# Designing an antibody against a small heat shock protein domain

How can antibody loops grip a surface that mixes hydrophobic side chains, opposite charges and exposed backbone? That is the problem posed by this site, a set of strands and loops on an SHSP domain-containing protein from unclassified Acidobacteriota. All structures and binding outcomes here are computed predictions, with no affinity measurements behind them.

Target sequence: MYFEFQTEPRQGATWTAVVDVCEREMEIVIFVETPGVDRSDLQLSWNDGVLMISGHKRQEPPDCKMATYLCVERFHGRFHREIAIGIPIDHKRARAELKDGLLRIHLPKLASKPEVSNIPIS

Starting antibody Fv: VH: EVQLVESGGGLVQPGGSLRLSCAASGFTLSDYRIHWVRQAPGKGLEWVASILVEVGVTSYADSVKGRFTISADTSKNTAYLQMNSLRAEDTAVYYCARSLTPYNKKSSSYLSMAYWGQGTLVTVSS VL: DIQMTQSPSSLSASVGDRVTITCRASQSKIGLFAWYQQKPGKAPKLLIYSNGKLQSGVPSRFSGSRSGTDFTLTISSLQPEDFATYYCQQILSSTSYTFGQGTKVEIK

Here is the predicted structure of the unmutated complex.
């Protein structure tokens, strides 16, 4: 196997956030790789069954002034991703947590259990 | 009238390159998502690449990652597909398609493939 | 491996018949689905999007529905112009668009 290293910082392009989508019985959980992304630079929205994830990963100041980069693999700048959920979600109860560079999004499902009810007789 | 016109197809040798164009009229390209979808002769449809033009975010099918680049020039209202390191299995009619609704309408329809061009044929053969 | 399996691969039907085509996603219960019609030598035409919404200009005899991983296109009363190949599509994300293999609807 042969590896080539990129030696120049990426510029100008919006990159695609890396995600995992997990389905549980009563919710959908999305994990988004966001190392070094500040909470104030994240945007999450729900658009008619589609979860939109966008933000900005700031290029941190290099400690190596006057340095030559030998390998550049980290993405910086704007990022964007849409996940098509397409099942009923209680988006008003959606929540997200950012901790240790991982964004965890919880999308509770709307109740899909069969309803059992007594029909009133008057 | 919404129109998409693909051009730039032709015969190319394996390992060669081509650039396809998708000229848009009747709408502003930067408002929409543009897709490239291909269809090998006698086969089904295969998504290739997409760009959300205003945001500049791109995505690619695994079969073309690292070889194809989708882009747009808003001043010419035209999207492009740069195809490098072409293989025989890339032989297909290539369609461009526009989403149903603009990105800013907050609708799931902005992921769709509603309006299609008539396609341009790419043949990769020695 | 993510696959969209359409069934049947082809069918023969008469004008006036009710036609049902099913598309099954291999693993995912989420996503949005769409249906396309394609006639020979022509580009695909969107019929149904976003899990069952009818595209403008498409006759109401076309309908789409979803049950779990199964997506169904129904033509309530087949017309002569409906003989074509139909493709389902599942959209899982802005990076994942998967078409089924197609179903050819032919004159009986």
């Amino acid at each position: 196997m042969y590896f080539e290293f990129q030696t120049e910082p990426r510029q100008g392009a919006t990159w695609t956030a890396v995600v995992d989508v997990c389905e549980r019985e009563m919710e959908i959980v999305i994990f988004v790789e966001t190392p070094g992304v500040d909470r104030s630079d994240l945007q999450l929205s729900w658009n008619d069954g589609v979860l939109m994830i966008s933000g900005h990963k700031r290029q941190e100041p290099p400690d190596c002034k006057m340095a030559t980069y030998l390998c550049v693999e980290r993405f910086h700048g704007r990022f964007h991703r849409e996940i098509a959920i397409g099942i009923p979600i209680d988006h008003k109860r959606a929540r997200a947590e950012l901790k240790d560079g991982l964004l965890r999004i919880h999308l509770p499902k709307l109740a899909s259990k069969p309803e059992v009810s007594n029909i009133p007789i008057s | 009238e919404v129109q998409l016109v693909e051009s730039g197809g032709g015969l190319v040798q394996p390992g060669g390159s081509l650039r396809l164009s998708c000229a848009a009229s009747g709408f502003t390209l930067s408002d929409y998502r543009i897709h490239w979808v291909r269809q090998a002769p006698g086969k089904g449809l295969e998504w290739v690449a997409s760009i959300l033009v205003e945001v500049g975010v791109t995505s690619y099918a695994d079969s073309v990652k690292g070889r194809f680049t989708i882009s747009a020039d808003t001043s010419k209202n035209t999207a492009y597909l740069q195809m490098n390191s072409l293989r025989a299995e890339d032989t297909a009619v290539y369609y461009c398609a526009r989403s149903l609704t603009p990105y800013n309408k907050k609708s799931s329809s902005y992921l769709s493939m509603a309006y299609w061009g008539q396609g341009t044929l790419v043949t990769v053969s020695s | 491996d993510i696959q969209m399996t359409q069934s049947p691969s082809s069918l023969s039907a008469s004008v006036g018949d009710r036609v049902t085509i099913t598309c099954r996603a291999s693993q995912s219960k989420i996503g949005l689905f769409a249906w396309y019609q394609q006639k020979p030598g022509k580009a695909p035409k969107l019929l149904i999007y976003s899990n069952g919404k009818l595209q403008s200009g498409v006759p109401s005899r076309f309908s789409g529905s979803r049950s779990g991983t199964d997506f169904t296109l129904t033509i309530s009363s087949l017309q002569p112009e409906d003989f074509a190949t139909y493709y389902c599509q599942q959209i899982l994300s802005s990076t994942s668009y998967t078409f089924g293999q197609g179903t050819k609807v032919e004159i009986k």

Numbering is sequential along each chain. Antibody residues are marked heavy or light, and each design is built on and compared with the incumbent, the best design so far.

## 1. Heavy Tyr103→Met

Heavy Tyr103, in CDR-H3, packs against target Met52 and His80. What happens when a flexible chain replaces its ring?

Result: The mutation is predicted to be harmless, and the incumbent stays. Methionine only grazes those residues, suggesting that close aromatic packing is not essential here.

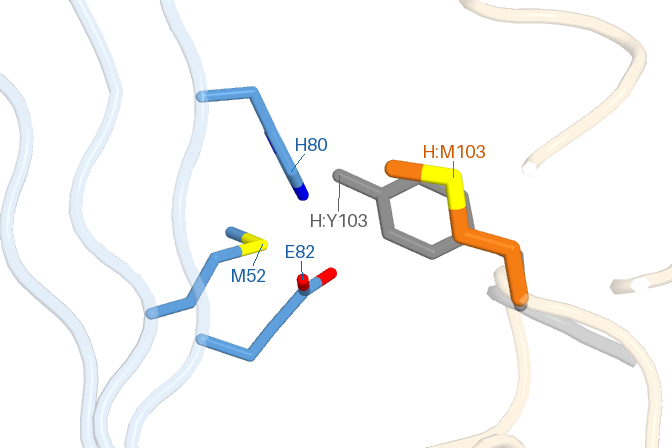
Heavy Tyr103→Met with target Met52, His80 and Glu82; close-ups show old side chains in gray, new ones in orange and target residues in blue. These views use one predicted model apiece and draw its polar contacts as dashes; some don't hold up in repeat predictions, and the text doesn't count them.

## 2. Light Ser94→Tyr

Light Ser94, in CDR-L3, hydrogen-bonds to target Glu82 through both backbone and side chain. How does a large aromatic fare here?

Result: This design is a poorer predicted binder and is dropped. Tyrosine hydrogen-bonds to target Thr16 and packs against Thr16, Arg81 and Glu82, but the bonds to Glu82 disappear. The ring probably disturbs the loop's pairing with the target strand.

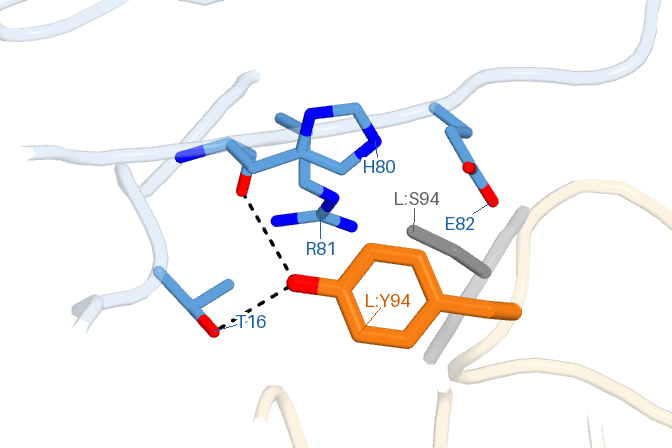
Light Ser94→Tyr with target Thr16, His80, Arg81 and Glu82.

## 3. Heavy Leu52→Ala

Heavy Leu52, in CDR-H2, rests against target His80. What does shortening it do?

Result: The mutation is computed to be unfavorable, so leucine stays. Alanine makes no lasting target contact. Heavy Tyr103 gains a hydrogen bond to His80, which apparently does not make up for the lost hydrophobic bulk.

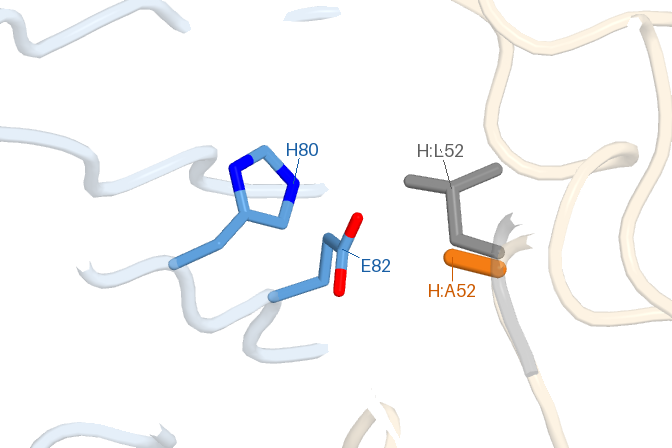
Heavy Leu52→Ala with target His80 and Glu82.

## 4. Heavy Arg33→Gly + heavy Tyr103→Lys

Heavy Arg33, in CDR-H1, forms a salt bridge with target Glu82, while heavy Tyr103 contacts target Met52 and His80. Can the positive charge move between loops?

Result: By the model, this design is far less likely to bind, and it is discarded. Glycine loses contact, while lysine takes over the bridge to Glu82 and hydrogen-bonds to His80. Elsewhere, heavy Leu52, heavy Leu111 and light Ser93 lose their packing. Charge placement may matter, but neither mutation is tested alone.

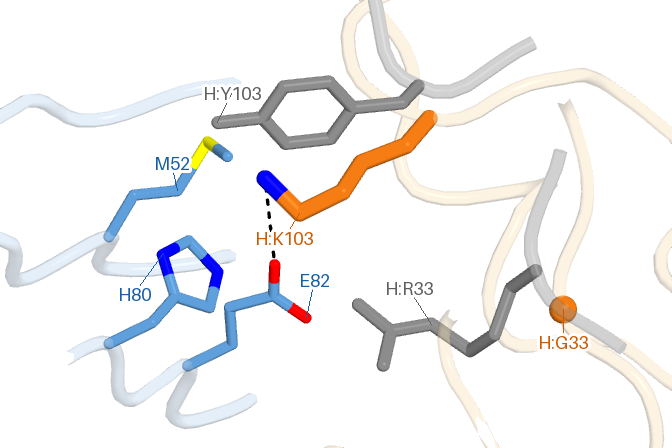
Heavy Arg33→Gly + heavy Tyr103→Lys with target Met52, His80 and Glu82.

## 5. Heavy Tyr103→Ser + light Ile30→Val

Light Ile30, in CDR-L1, packs against target Ile28, Ile85 and Ile87, and heavy Tyr103 against target Met52 and His80. What follows when both shrink?

Result: The pair is predicted to be harmful and is not kept. Serine has no stable contact. Valine retains Ile85 and Ile87 but trades Ile28 for target Glu23. Reduced hydrophobic coverage at either position, or both, could explain the decline.

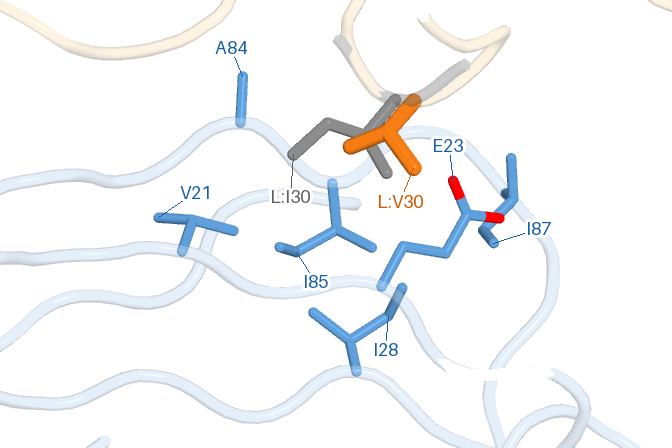
Light Ile30→Val with target Val21, Glu23, Ile28, Ala84, Ile85 and Ile87.

## 6. Light Lys29→His

Light Lys29, in CDR-L1, lies against target Glu23 without forming a salt bridge. How does a shorter, mostly neutral residue compare?

Result: The design is a better predicted binder and becomes the incumbent. Histidine makes no persistent target contact. Light Gly31 gains a backbone hydrogen bond with target Gly86, while framework residue light Arg66 loses its bond to Gly86. The benefit may be indirect, arising from how the loop settles.

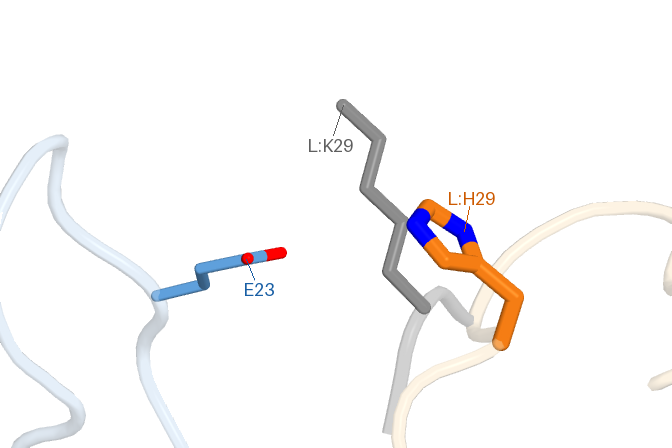
Light Lys29→His with target Glu23.

## 7. Light Ser94→Asp

Light Ser94 hydrogen-bonds to target Glu82, whose neighbor is Arg81. What does a negative charge do beside this oppositely charged pair?

Result: The mutation is computed to be favorable and joins the incumbent. Aspartate preserves the backbone pairing with Glu82 and adds a salt bridge to Arg81, which plausibly outweighs repulsion from Glu82. CDR-H3 also gains contacts: heavy Lys106 with target Met52, and heavy Ser107 and Ser108 with target Asp48.

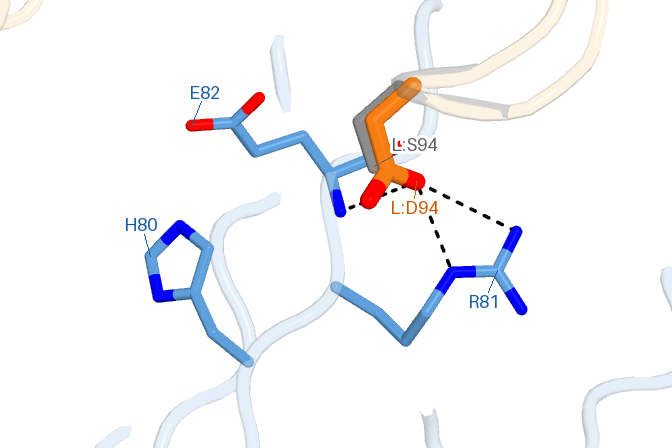
Light Ser94→Asp with target His80, Arg81 and Glu82.

## 8. Light Gly31→Tyr + light Asp94→Tyr

Light Gly31 pairs with the backbone of target Gly86, and light Asp94 engages target Arg81 and Glu82. How do tyrosines behave at both sites?

Result: This is a much poorer predicted binder, so the incumbent stands. Light Tyr31 merely brushes target Ala84 and Gly86, and light Tyr94 only packs against Arg81. The salt bridge and both positions' backbone bonds are gone. Design 2 makes position 94 a likely contributor, while the effect of position 31 is not isolated.

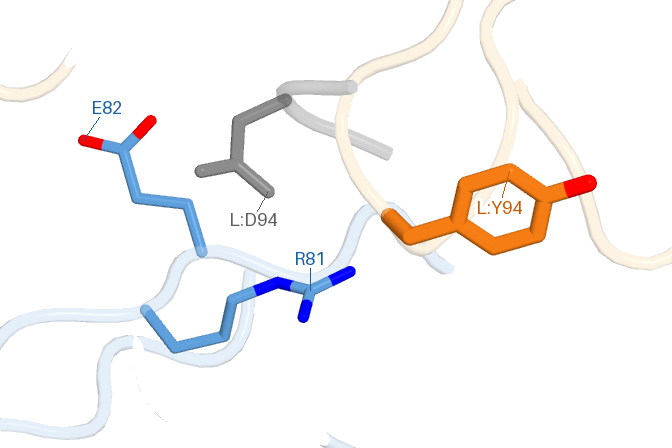
Light Asp94→Tyr with target Arg81 and Glu82, the old binder laid onto the new pose.

## 9. Heavy Ser107→Lys + heavy Tyr110→His

In CDR-H3, heavy Ser107 hydrogen-bonds to target Asp48, and heavy Tyr110 packs against target Glu82. What do lysine and histidine bring to these acids?

Result: The model finds this design more likely to bind, making it the new incumbent. Lysine hardly reaches Asp48, whereas histidine keeps the packing on Glu82 and adds a hydrogen bond. That bond is a plausible source of the gain, though credit belongs to the pair.

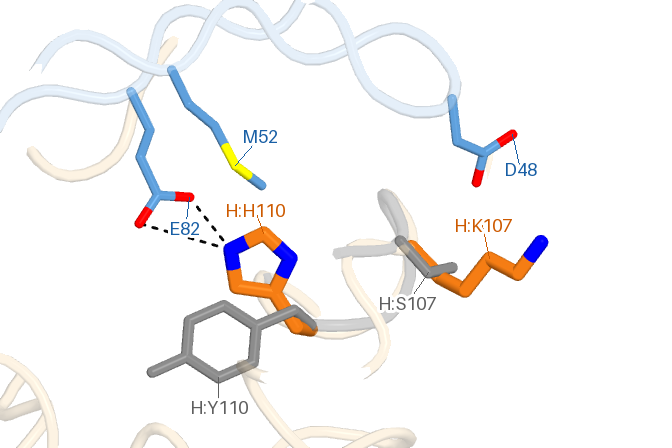
Heavy Ser107→Lys + heavy Tyr110→His with target Asp48, Met52 and Glu82.

## 10. Light Ser93→Gly

Light Ser93, in CDR-L3, hydrogen-bonds to target Arg81 and packs against Ile83. How much does its side chain matter?

Result: Removing it is predicted to be harmless, but the incumbent keeps serine. Glycine only skims target Glu82, Ile83 and Ala84, and light Lys53 loses its salt bridge to target Asp48. The contacts do not explain why these losses cost so little.

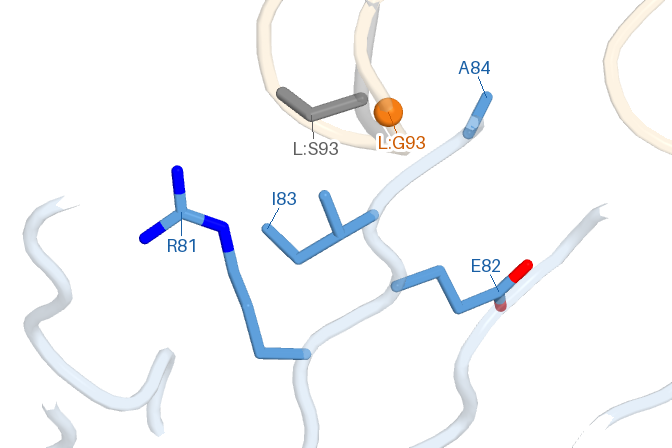
Light Ser93→Gly with target Arg81, Glu82, Ile83 and Ala84.

## 11. Light Leu32→Ile

Light Leu32, in CDR-L1, packs against target Ala84. Does the position of its branch matter?

Result: The design is about as likely to bind, by the model, and leucine stays. Isoleucine also packs against Ala84, so either shape seems to suit this small hydrophobic contact.

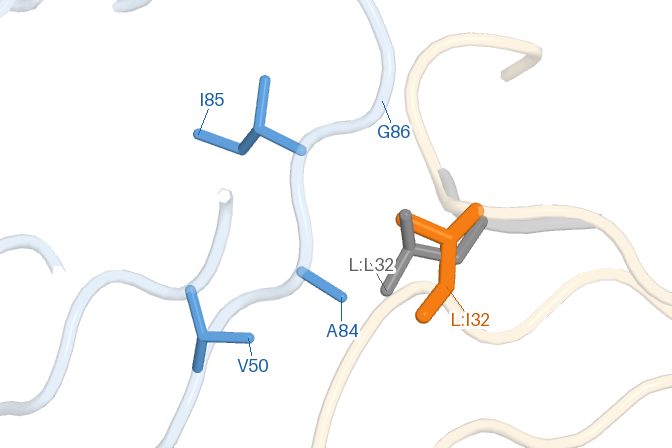
Light Leu32→Ile with target Val50, Ala84, Ile85 and Gly86.

## 12. Light Leu92→Phe

Light Leu92, in CDR-L3, makes a backbone hydrogen bond with target Ala84. What does an aromatic side chain change?

Result: The mutation is computed to be neutral and is not carried forward. Phenylalanine keeps the bond and adds packing against target Val21. The backbone probably matters more here than the side chain.

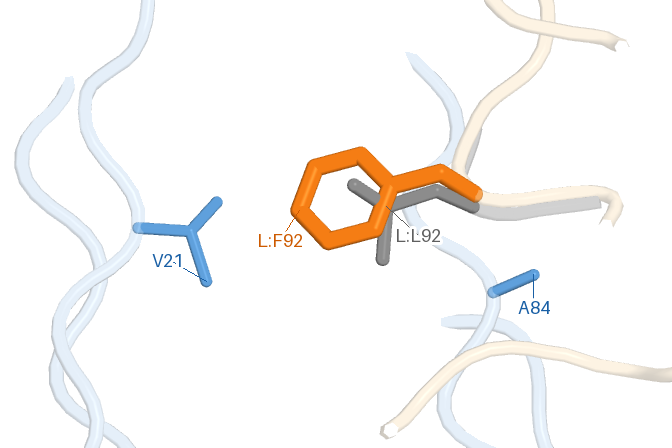
Light Leu92→Phe with target Val21 and Ala84.

## 13. Heavy Ser108→His + light Asp94→Trp

Heavy Ser108, in CDR-H3, hydrogen-bonds to target Asp48, while light Asp94 bridges to target Arg81 and pairs with Glu82. How do rings compare with these small polar residues?

Result: The pair is predicted to be very harmful and is dropped. Histidine packs against target Asp48 and Val50 without hydrogen bonding. Tryptophan reaches target Val21 and Ile83 and makes a backbone bond to Arg81, but loses the salt bridge and Glu82 pairing. CDR-H2 also loses its bonds to target Thr14. Bulk at light 94 is again suspect, although either mutation could contribute.

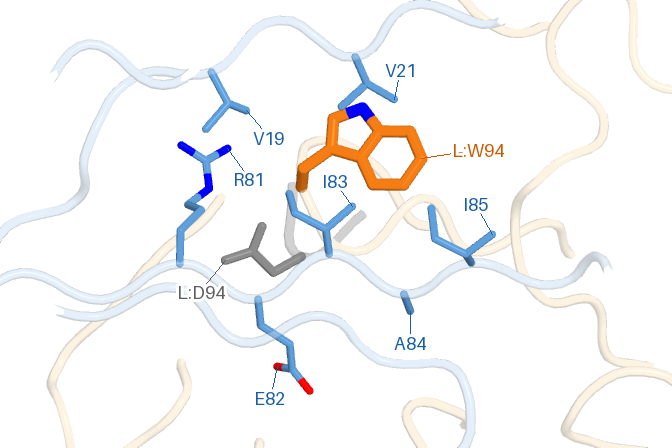
Light Asp94→Trp with target Val19, Val21, Arg81, Glu82, Ile83, Ala84 and Ile85, the old binder laid onto the new pose.

## 14. Heavy Lys106→Arg

Heavy Lys106, in CDR-H3, packs against target Asn47 and Met52. What difference does arginine make?

Result: Predicted binding is essentially unchanged, and the incumbent remains. Arginine retains the packing and adds a backbone hydrogen bond to Asn47. Either long side chain appears to serve.

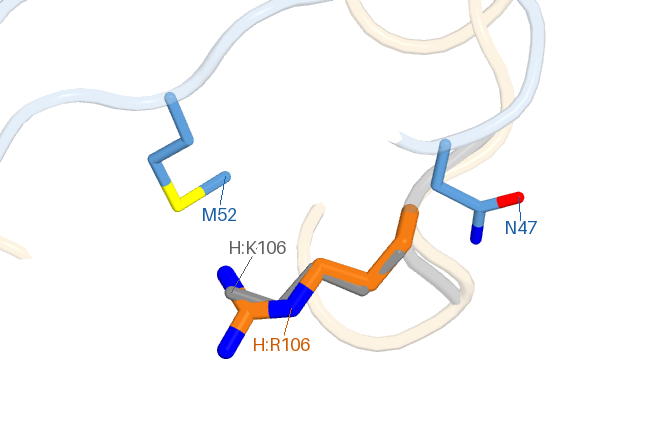
Heavy Lys106→Arg with target Asn47 and Met52.

## The final design

Design 9 is the overall best, a far better predicted binder than the start, with a confidently modelled interface. It carries light Lys29→His + light Ser94→Asp + heavy Ser107→Lys + heavy Tyr110→His.

Final Fv: VH: EVQLVESGGGLVQPGGSLRLSCAASGFTLSDYRIHWVRQAPGKGLEWVASILVEVGVTSYADSVKGRFTISADTSKNTAYLQMNSLRAEDTAVYYCARSLTPYNKKKSSHLSMAYWGQGTLVTVSS VL: DIQMTQSPSSLSASVGDRVTITCRASQSHIGLFAWYQQKPGKAPKLLIYSNGKLQSGVPSRFSGSRSGTDFTLTISSLQPEDFATYYCQQILSDTSYTFGQGTKVEIK

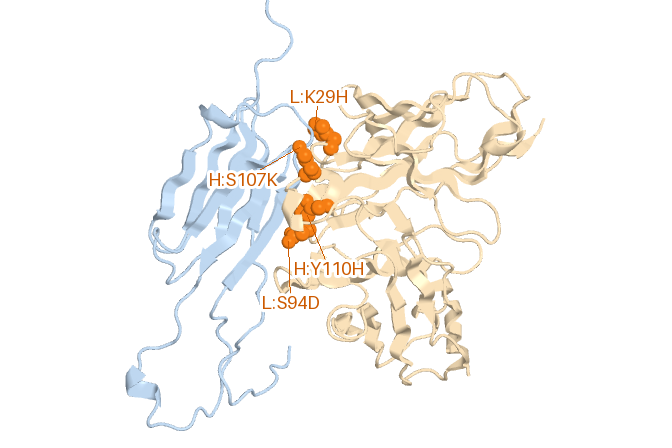
The final complex, with the target in pale blue, the binder in pale orange and side chains that differ from the start as orange spheres.

## What this target wants

The predictions favor backbone pairing along the target stretch from Glu82 to Gly86, supplied by light Asp94, Leu92 and CDR-L1. Light 94 does best with a small acidic side chain that also bridges to target Arg81. Target Glu82 is further held by heavy Arg33 and His110, a cation and a hydrogen-bonding ring. Heavy Ser108 bonds to target Asp48, and the CDR-H2 backbone to target Thr14 and Thr16.

The favored designs keep hydrophobic bulk at heavy 52, light 30 and heavy 103, though only the first is shortened on its own. Light 29 prefers histidine to lysine, while light 32, 92 and 93 and heavy 103 and 106 each tolerate a substitution without gain.

Above all, the predictions favor avoiding large aromatics at light 94. Replacing heavy Arg33, heavy Ser108 or light Gly31 also looks risky, on the weaker evidence of paired mutations.